Designing a minibinder against a Halomonas PanZ family protein

The starting design is a helical minibinder of 69 residues that rests mainly on its fourth helix. Its target is an acetyl-CoA sensor PanZ family protein from Halomonas, possibly a single domain of it. Every structure and binding effect described here comes from computation, not laboratory measurement.

Target sequence: MPVTLQHVDQTRWTQDPQARHDLIRIYRDADPACLAPEAAEAFVAEHLRAGNGFACALFNARLLGAVAVTSTADGTWQLSHLCVRAETRGRGVATRLLALVAADARTRAHRRLGVASPTSAEGALYARLGHEVDGDGRVLTGTPEEAP

Starting design: NSESLQEAFEKVISFIRSNPKEREAAERYRDNQDKMMAFLKPIVESQTGVDDEDDIEMLSINAQMELTQ

The binder's Met58, Ile61 and Met65 lie across a patch formed by the target's strand residues Phe59, Arg62 and Leu64. Binder Asp54 and Glu57 form salt bridges with target arginines, while the first and fourth helices meet a target loop bearing Glu87, Thr88 and Arg91. The starting design is the first running best.

Would the p.Asp55Lys variant bind the target better or worse than the running best?

Result: Far better, by prediction. In the fourth helix, Asp55 puts a negative charge near the target's Glu87, whereas lysine packs against that residue. Binder Asn62 also gains a hydrogen bond to target Arg91, though binder Phe9 loses contact with it. A longer, flexible side chain may suit this spot, and charge need not be the whole explanation. The change is carried forward.

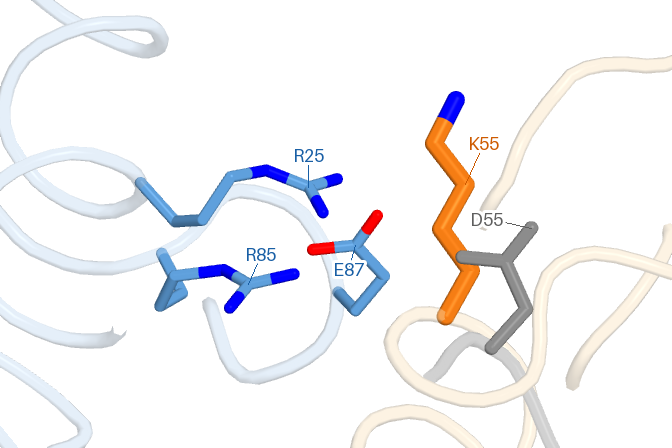
p.Asp55Lys beside target Arg25, Arg85 and Glu87, with the old side chain gray, the new one orange and target residues blue. Here and below, any dashes link polar atoms that lie close in one sampled model; the text counts only contacts that most of the models share.

Is p.Lys55Trp likely to strengthen binding?

Result: No, it is predicted to weaken it greatly. Tryptophan gives up the packing on target Glu87 and only grazes target Arg25. Despite some gains elsewhere, the salt bridge from binder Asp54 to Arg25 also goes. The rigid, bulky ring probably fits this polar edge poorly. Lys55 stays.

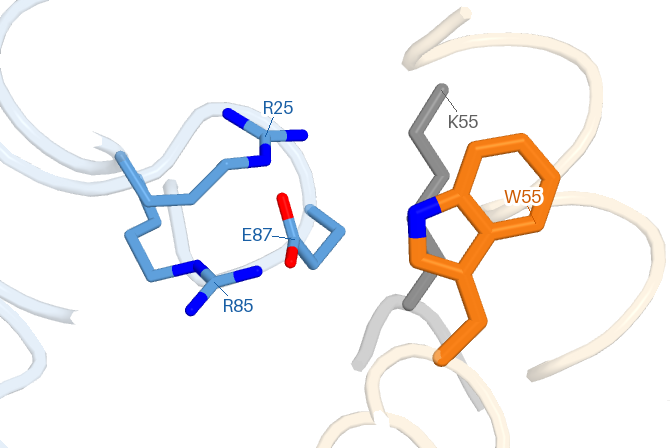
p.Lys55Trp with target Arg25, Arg85 and Glu87.

Does p.Gln33Asn reduce predicted binding to the target?

Result: No, it increases it. Both amides reach from the third helix to the target's Met1 and Asn60, and binder Asn62 adds packing on target Glu87. A shorter side chain may settle more easily here, although the contacts explain little. Asn33 joins the running best.

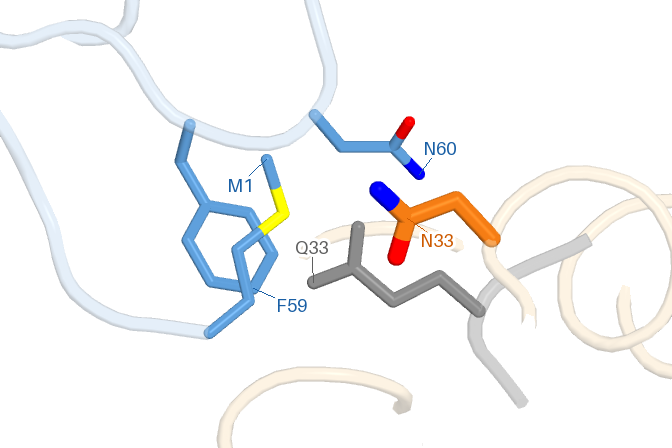
p.Gln33Asn with target Met1, Phe59 and Asn60.

What is the expected effect of p.Leu5Met on binding?

Result: Neutral. From the first helix, methionine covers the target's Ala86 and Glu87 just as leucine does, so one nonpolar side chain seems to stand in for the other. Leu5 remains.

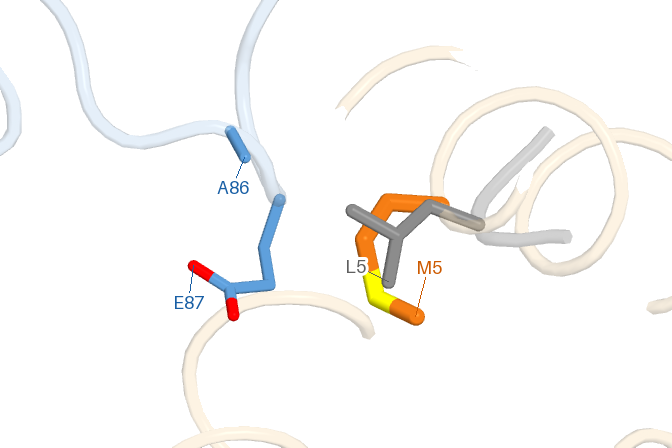
p.Leu5Met with target Ala86 and Glu87.

How would you characterise the combined impact of p.Asp52Asn, p.Leu59Lys and p.Glu66Ile on the bound state?

Result: The modelled bound state is strongly destabilised. Binder loop position 52 has no lasting target contact either way. In the fourth helix, Lys59 adds a salt bridge to target Glu87, while Ile66 keeps the packing on target Arg91 but forfeits the salt bridge. No single change can be blamed, and all are dropped.

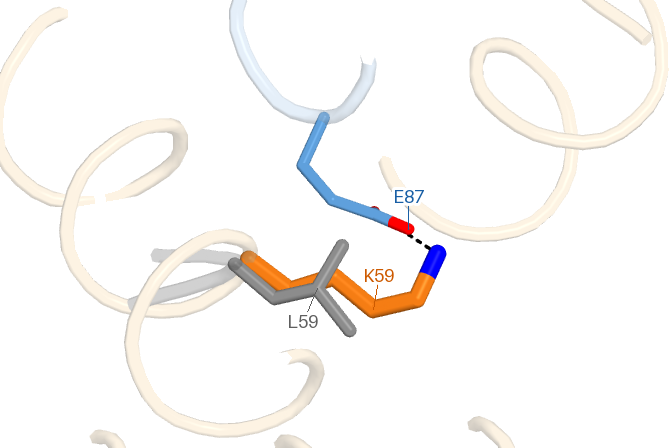
p.Leu59Lys with target Glu87.

What happens to predicted binding with p.Ile61Trp?

Result: It gets much weaker. Isoleucine sits centrally on the target's Phe59, Arg62 and Leu64. Tryptophan leaves Arg62 and reaches target Thr88 and Val93, while binder Gln64 loses its hold on target Phe59 and Asn60. The large ring probably forces the helix out of its snug fit. Ile61 is retained.

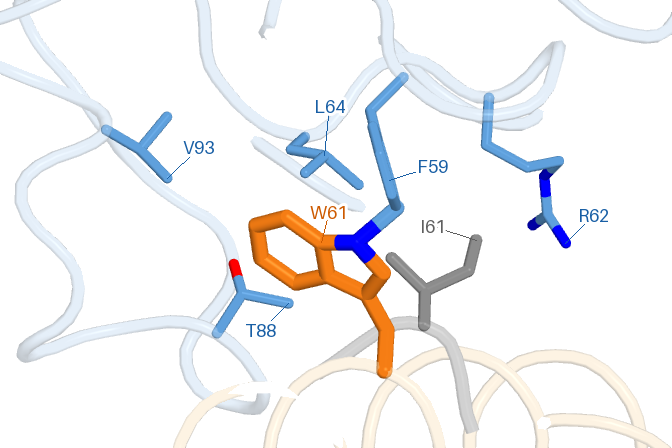
p.Ile61Trp with target Phe59, Arg62, Leu64, Thr88 and Val93.

Would the p.Met65Gln variant bind better or worse than the running best?

Result: Worse, in the prediction. Methionine, one turn along from binder Ile61, touches the target's Phe59, Leu64 and Arg91, and glutamine keeps only Phe59. A polar amide seems ill suited to this largely hydrophobic surface. Met65 stays.

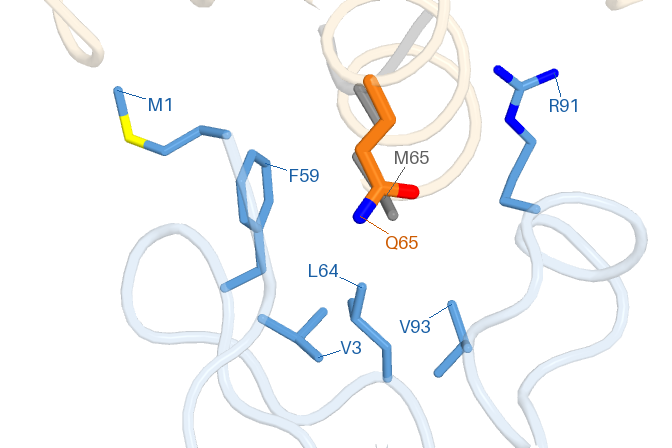
p.Met65Gln with target Phe59, Leu64, Arg91 and their neighbours.

Are p.Leu5Pro, p.Phe39Leu and p.Asn62Ser together likely to strengthen binding?

Result: Yes, the prediction is for stronger binding. Pro5 still rests on target Ala86 and Glu87, and position 39, in the binder's third helix, makes no persistent target contact before or after. Ser62 gives up asparagine's contacts with target Arg91 but keeps the hydrogen bond to the Glu87 backbone and the packing on target Thr88. Binder Phe9 now meets Arg91, and binder Met65 reaches target Val93. The smaller serine may allow closer seating, but the credit cannot be divided. All three are carried forward.

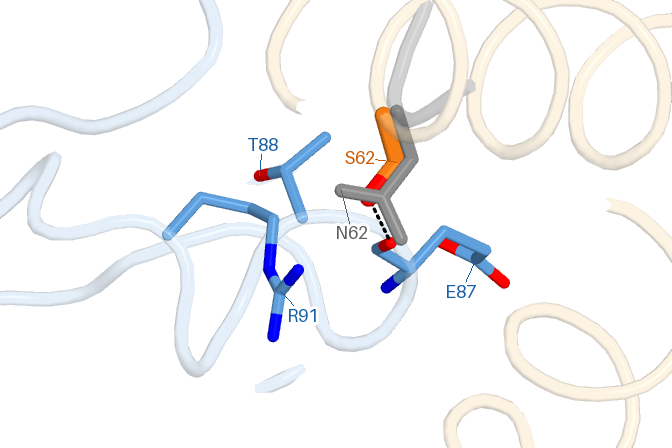
p.Asn62Ser with target Glu87, Thr88 and Arg91.

Do p.Phe9Met, p.Met58Phe and p.Leu59Pro together reduce binding?

Result: Yes, predicted binding falls sharply. Beforehand, binder Phe9 touches target Arg91, binder Met58 spans target Arg62, Leu64, Arg85 and Glu87, and binder Leu59 leans on Glu87. The variant cannot be placed reliably, so its contacts are unknown. Proline within the main binding helix is a plausible culprit, since it interrupts backbone hydrogen bonding, but it is not tested alone. The set is discarded.

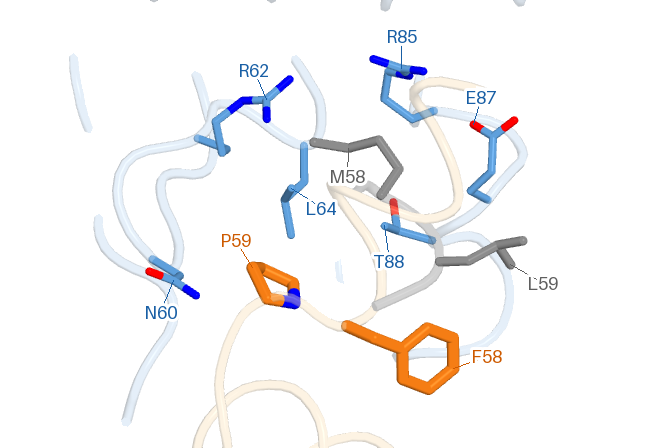
p.Met58Phe and p.Leu59Pro laid onto the earlier design's pose, near target Arg62, Leu64, Arg85 and Glu87.

What is the computed effect of p.Asp52Ser on binding?

Result: Neutral. The loop aspartate only brushes target Arg25, and serine makes no lasting contact, so little seems to be at stake. Asp52 remains.

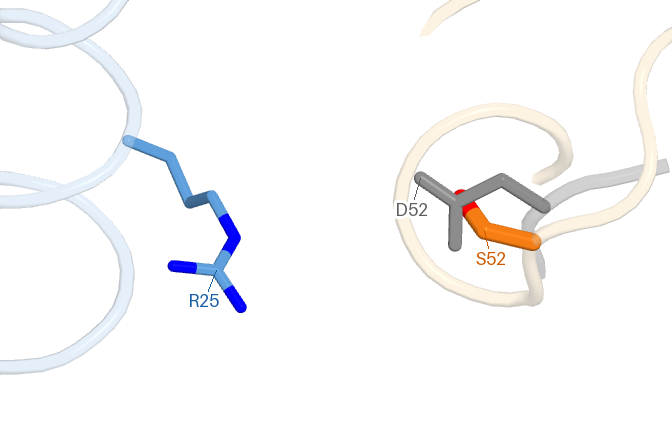
p.Asp52Ser with target Arg25.

How would you characterise the impact of p.Gln64Leu on the bound state?

Result: It is essentially unaltered in the model. Glutamine, in the fourth helix, packs on target Phe59 and hydrogen bonds to target Asn60. Leucine packs on both, while binder Asn33 loses its packing on the target. The extra nonpolar contact may offset those losses. Gln64 stays.

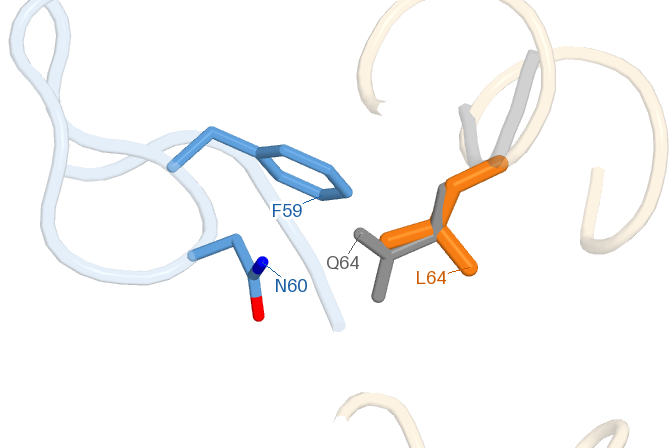
p.Gln64Leu with target Phe59 and Asn60.

What happens to binding with p.Leu59Ile?

Result: It is expected to be roughly unchanged. Both isomers lean on target Glu87, and the position of the branch appears unimportant. The binder keeps Leu59.

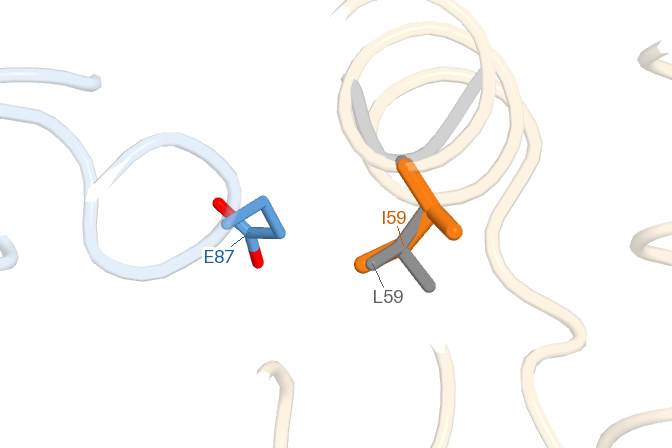
p.Leu59Ile with target Glu87.

Would the p.Lys55Glu variant bind better or worse than the running best?

Result: Neither; it is predicted to bind about the same. Glutamate trades the packing on target Glu87 for a like charge nearby, but forms a salt bridge with target Arg25. A positive charge is therefore not required. With oppositely charged target residues in reach, a long side chain can apparently find a partner either way. Lys55 remains.

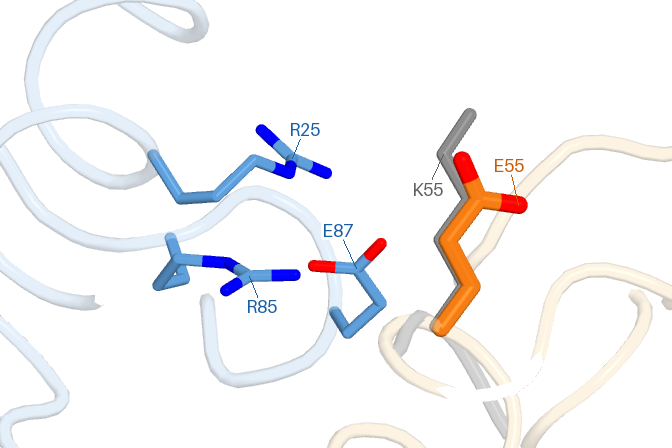
p.Lys55Glu with target Arg25, Arg85 and Glu87.

Is p.Asn33Asp likely to strengthen binding?

Result: No, it is predicted to be neutral. Aspartate still packs on target Asn60, but loses the hydrogen bond asparagine now makes there and the contact with target Met1. Short length may matter more than those interactions. Asn33 stays.

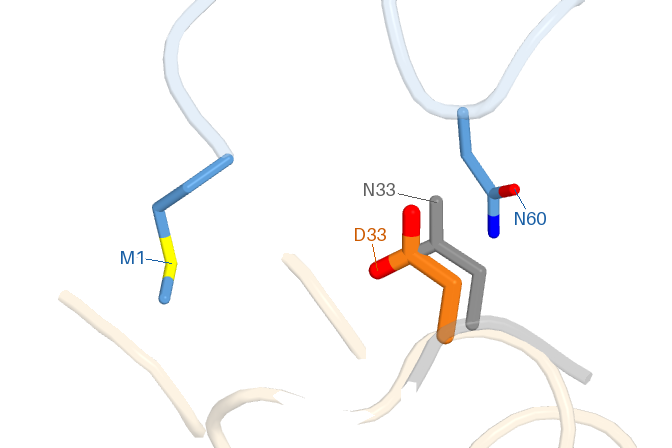
p.Asn33Asp with target Met1 and Asn60.

Does p.Glu66Ala reduce binding to the target?

Result: No, modelled binding holds. In the running best, Glu66 no longer forms its salt bridge and only skims target Arg91, so alanine, which makes no stable contact, probably gives up little. The change is not adopted.

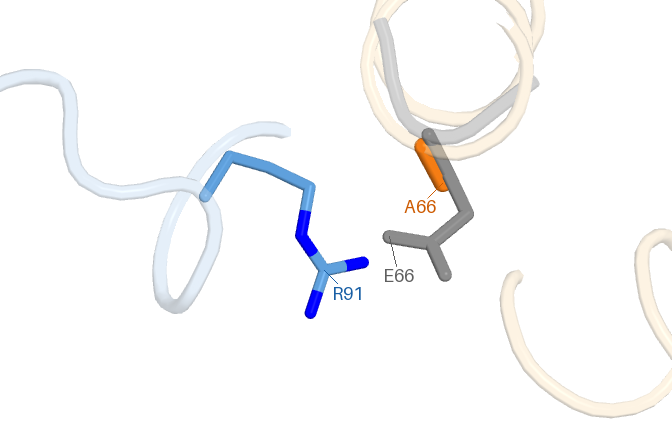
p.Glu66Ala with target Arg91.

What is the predicted effect of p.Met58Phe on its own?

Result: Neutral. Phenylalanine covers the same target residues as methionine: Arg62, Leu64, Arg85 and Glu87. This spot seems to have room for a ring, which shifts suspicion for the earlier collapse towards p.Leu59Pro or p.Phe9Met. Met58 is retained.

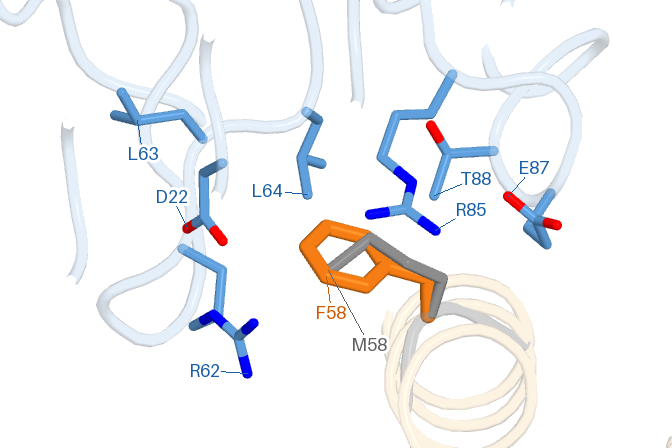
p.Met58Phe with target Arg62, Leu64, Arg85, Glu87 and their neighbours.

How would you characterise the impact of p.Met65Ile on the bound state?

Result: Its computed stability is about the same. Isoleucine keeps target Phe59 and gains target Met1, while leaving target Leu64, Arg91 and Val93. Since glutamine fares worse here, hydrophobic character probably matters more than the exact partners. Met65 stays.

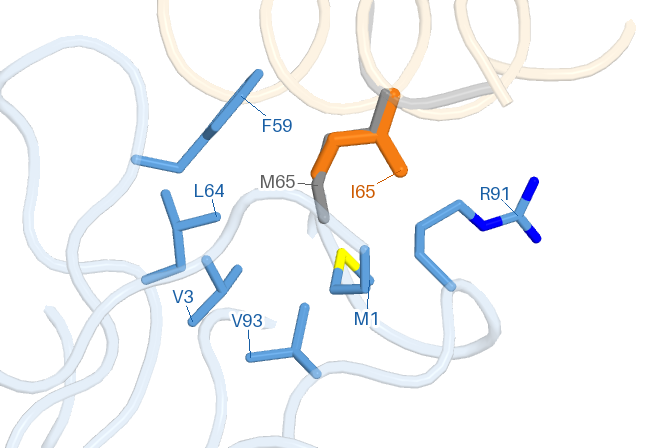
p.Met65Ile with target Met1, Phe59, Leu64, Arg91 and Val93.

What happens to binding with p.Pro5Glu, p.Leu59Met and p.Glu66Tyr together?

Result: Little, according to the prediction. Glu5 keeps the packing on target Ala86 and Glu87 but brings a like charge near the latter. Met59 rests on Glu87 as leucine does, and Tyr66, like glutamate, hardly reaches target Arg91. Binder Lys55 gains a salt bridge with Glu87, so opposing effects may cancel. None is adopted.

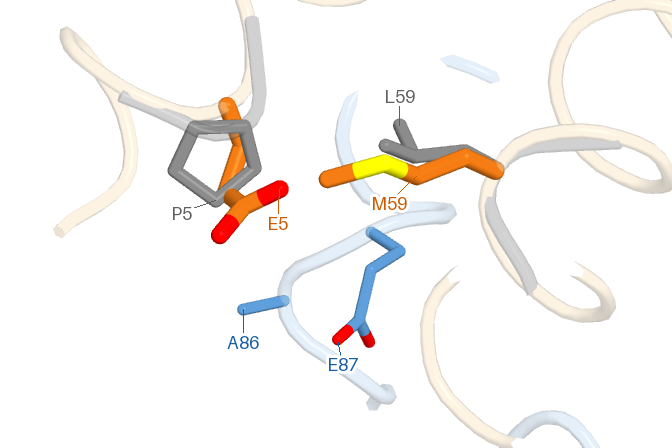
p.Pro5Glu and p.Leu59Met with target Ala86 and Glu87.

The overall best design carries p.Leu5Pro, p.Gln33Asn, p.Phe39Leu, p.Asp55Lys and p.Asn62Ser. It is predicted to bind far better than the starting design, with a confidently modelled interface.

Final design: NSESPQEAFEKVISFIRSNPKEREAAERYRDNNDKMMALLKPIVESQTGVDDEDKIEMLSISAQMELTQ

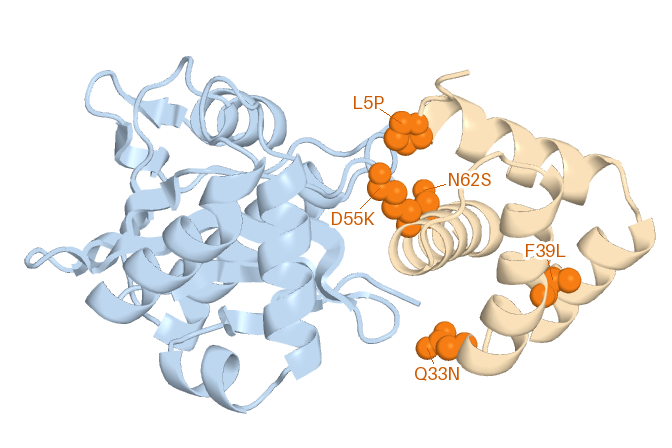
The whole final complex, with the target pale blue, the binder pale orange and side chains that differ from the start as orange spheres.

For this target, the predictions favor an intact helix laying hydrophobic side chains over its Phe59 and Leu64 patch: methionine or phenylalanine at binder position 58, a compact isoleucine at 61, and methionine or isoleucine at 65. Binder Asp54 pairs with target Arg25, Arg62 and Arg85, and binder Glu57 with Arg62, although neither acid is varied in any step. Binder position 55 does best with a long, flexible side chain of either charge, and 33 with a short polar one. Serine at 62 preserves the hydrogen bond to the target's Glu87 backbone, though its benefit is seen only in combination. Binder positions 5, 52, 64 and 66 appear tolerant in the settings tried, as does 59 among leucine, isoleucine and methionine. The predictions argue against tryptophan at binder positions 55 and 61, aspartate at 55, glutamine at 65 and, less certainly, proline within the binding helix.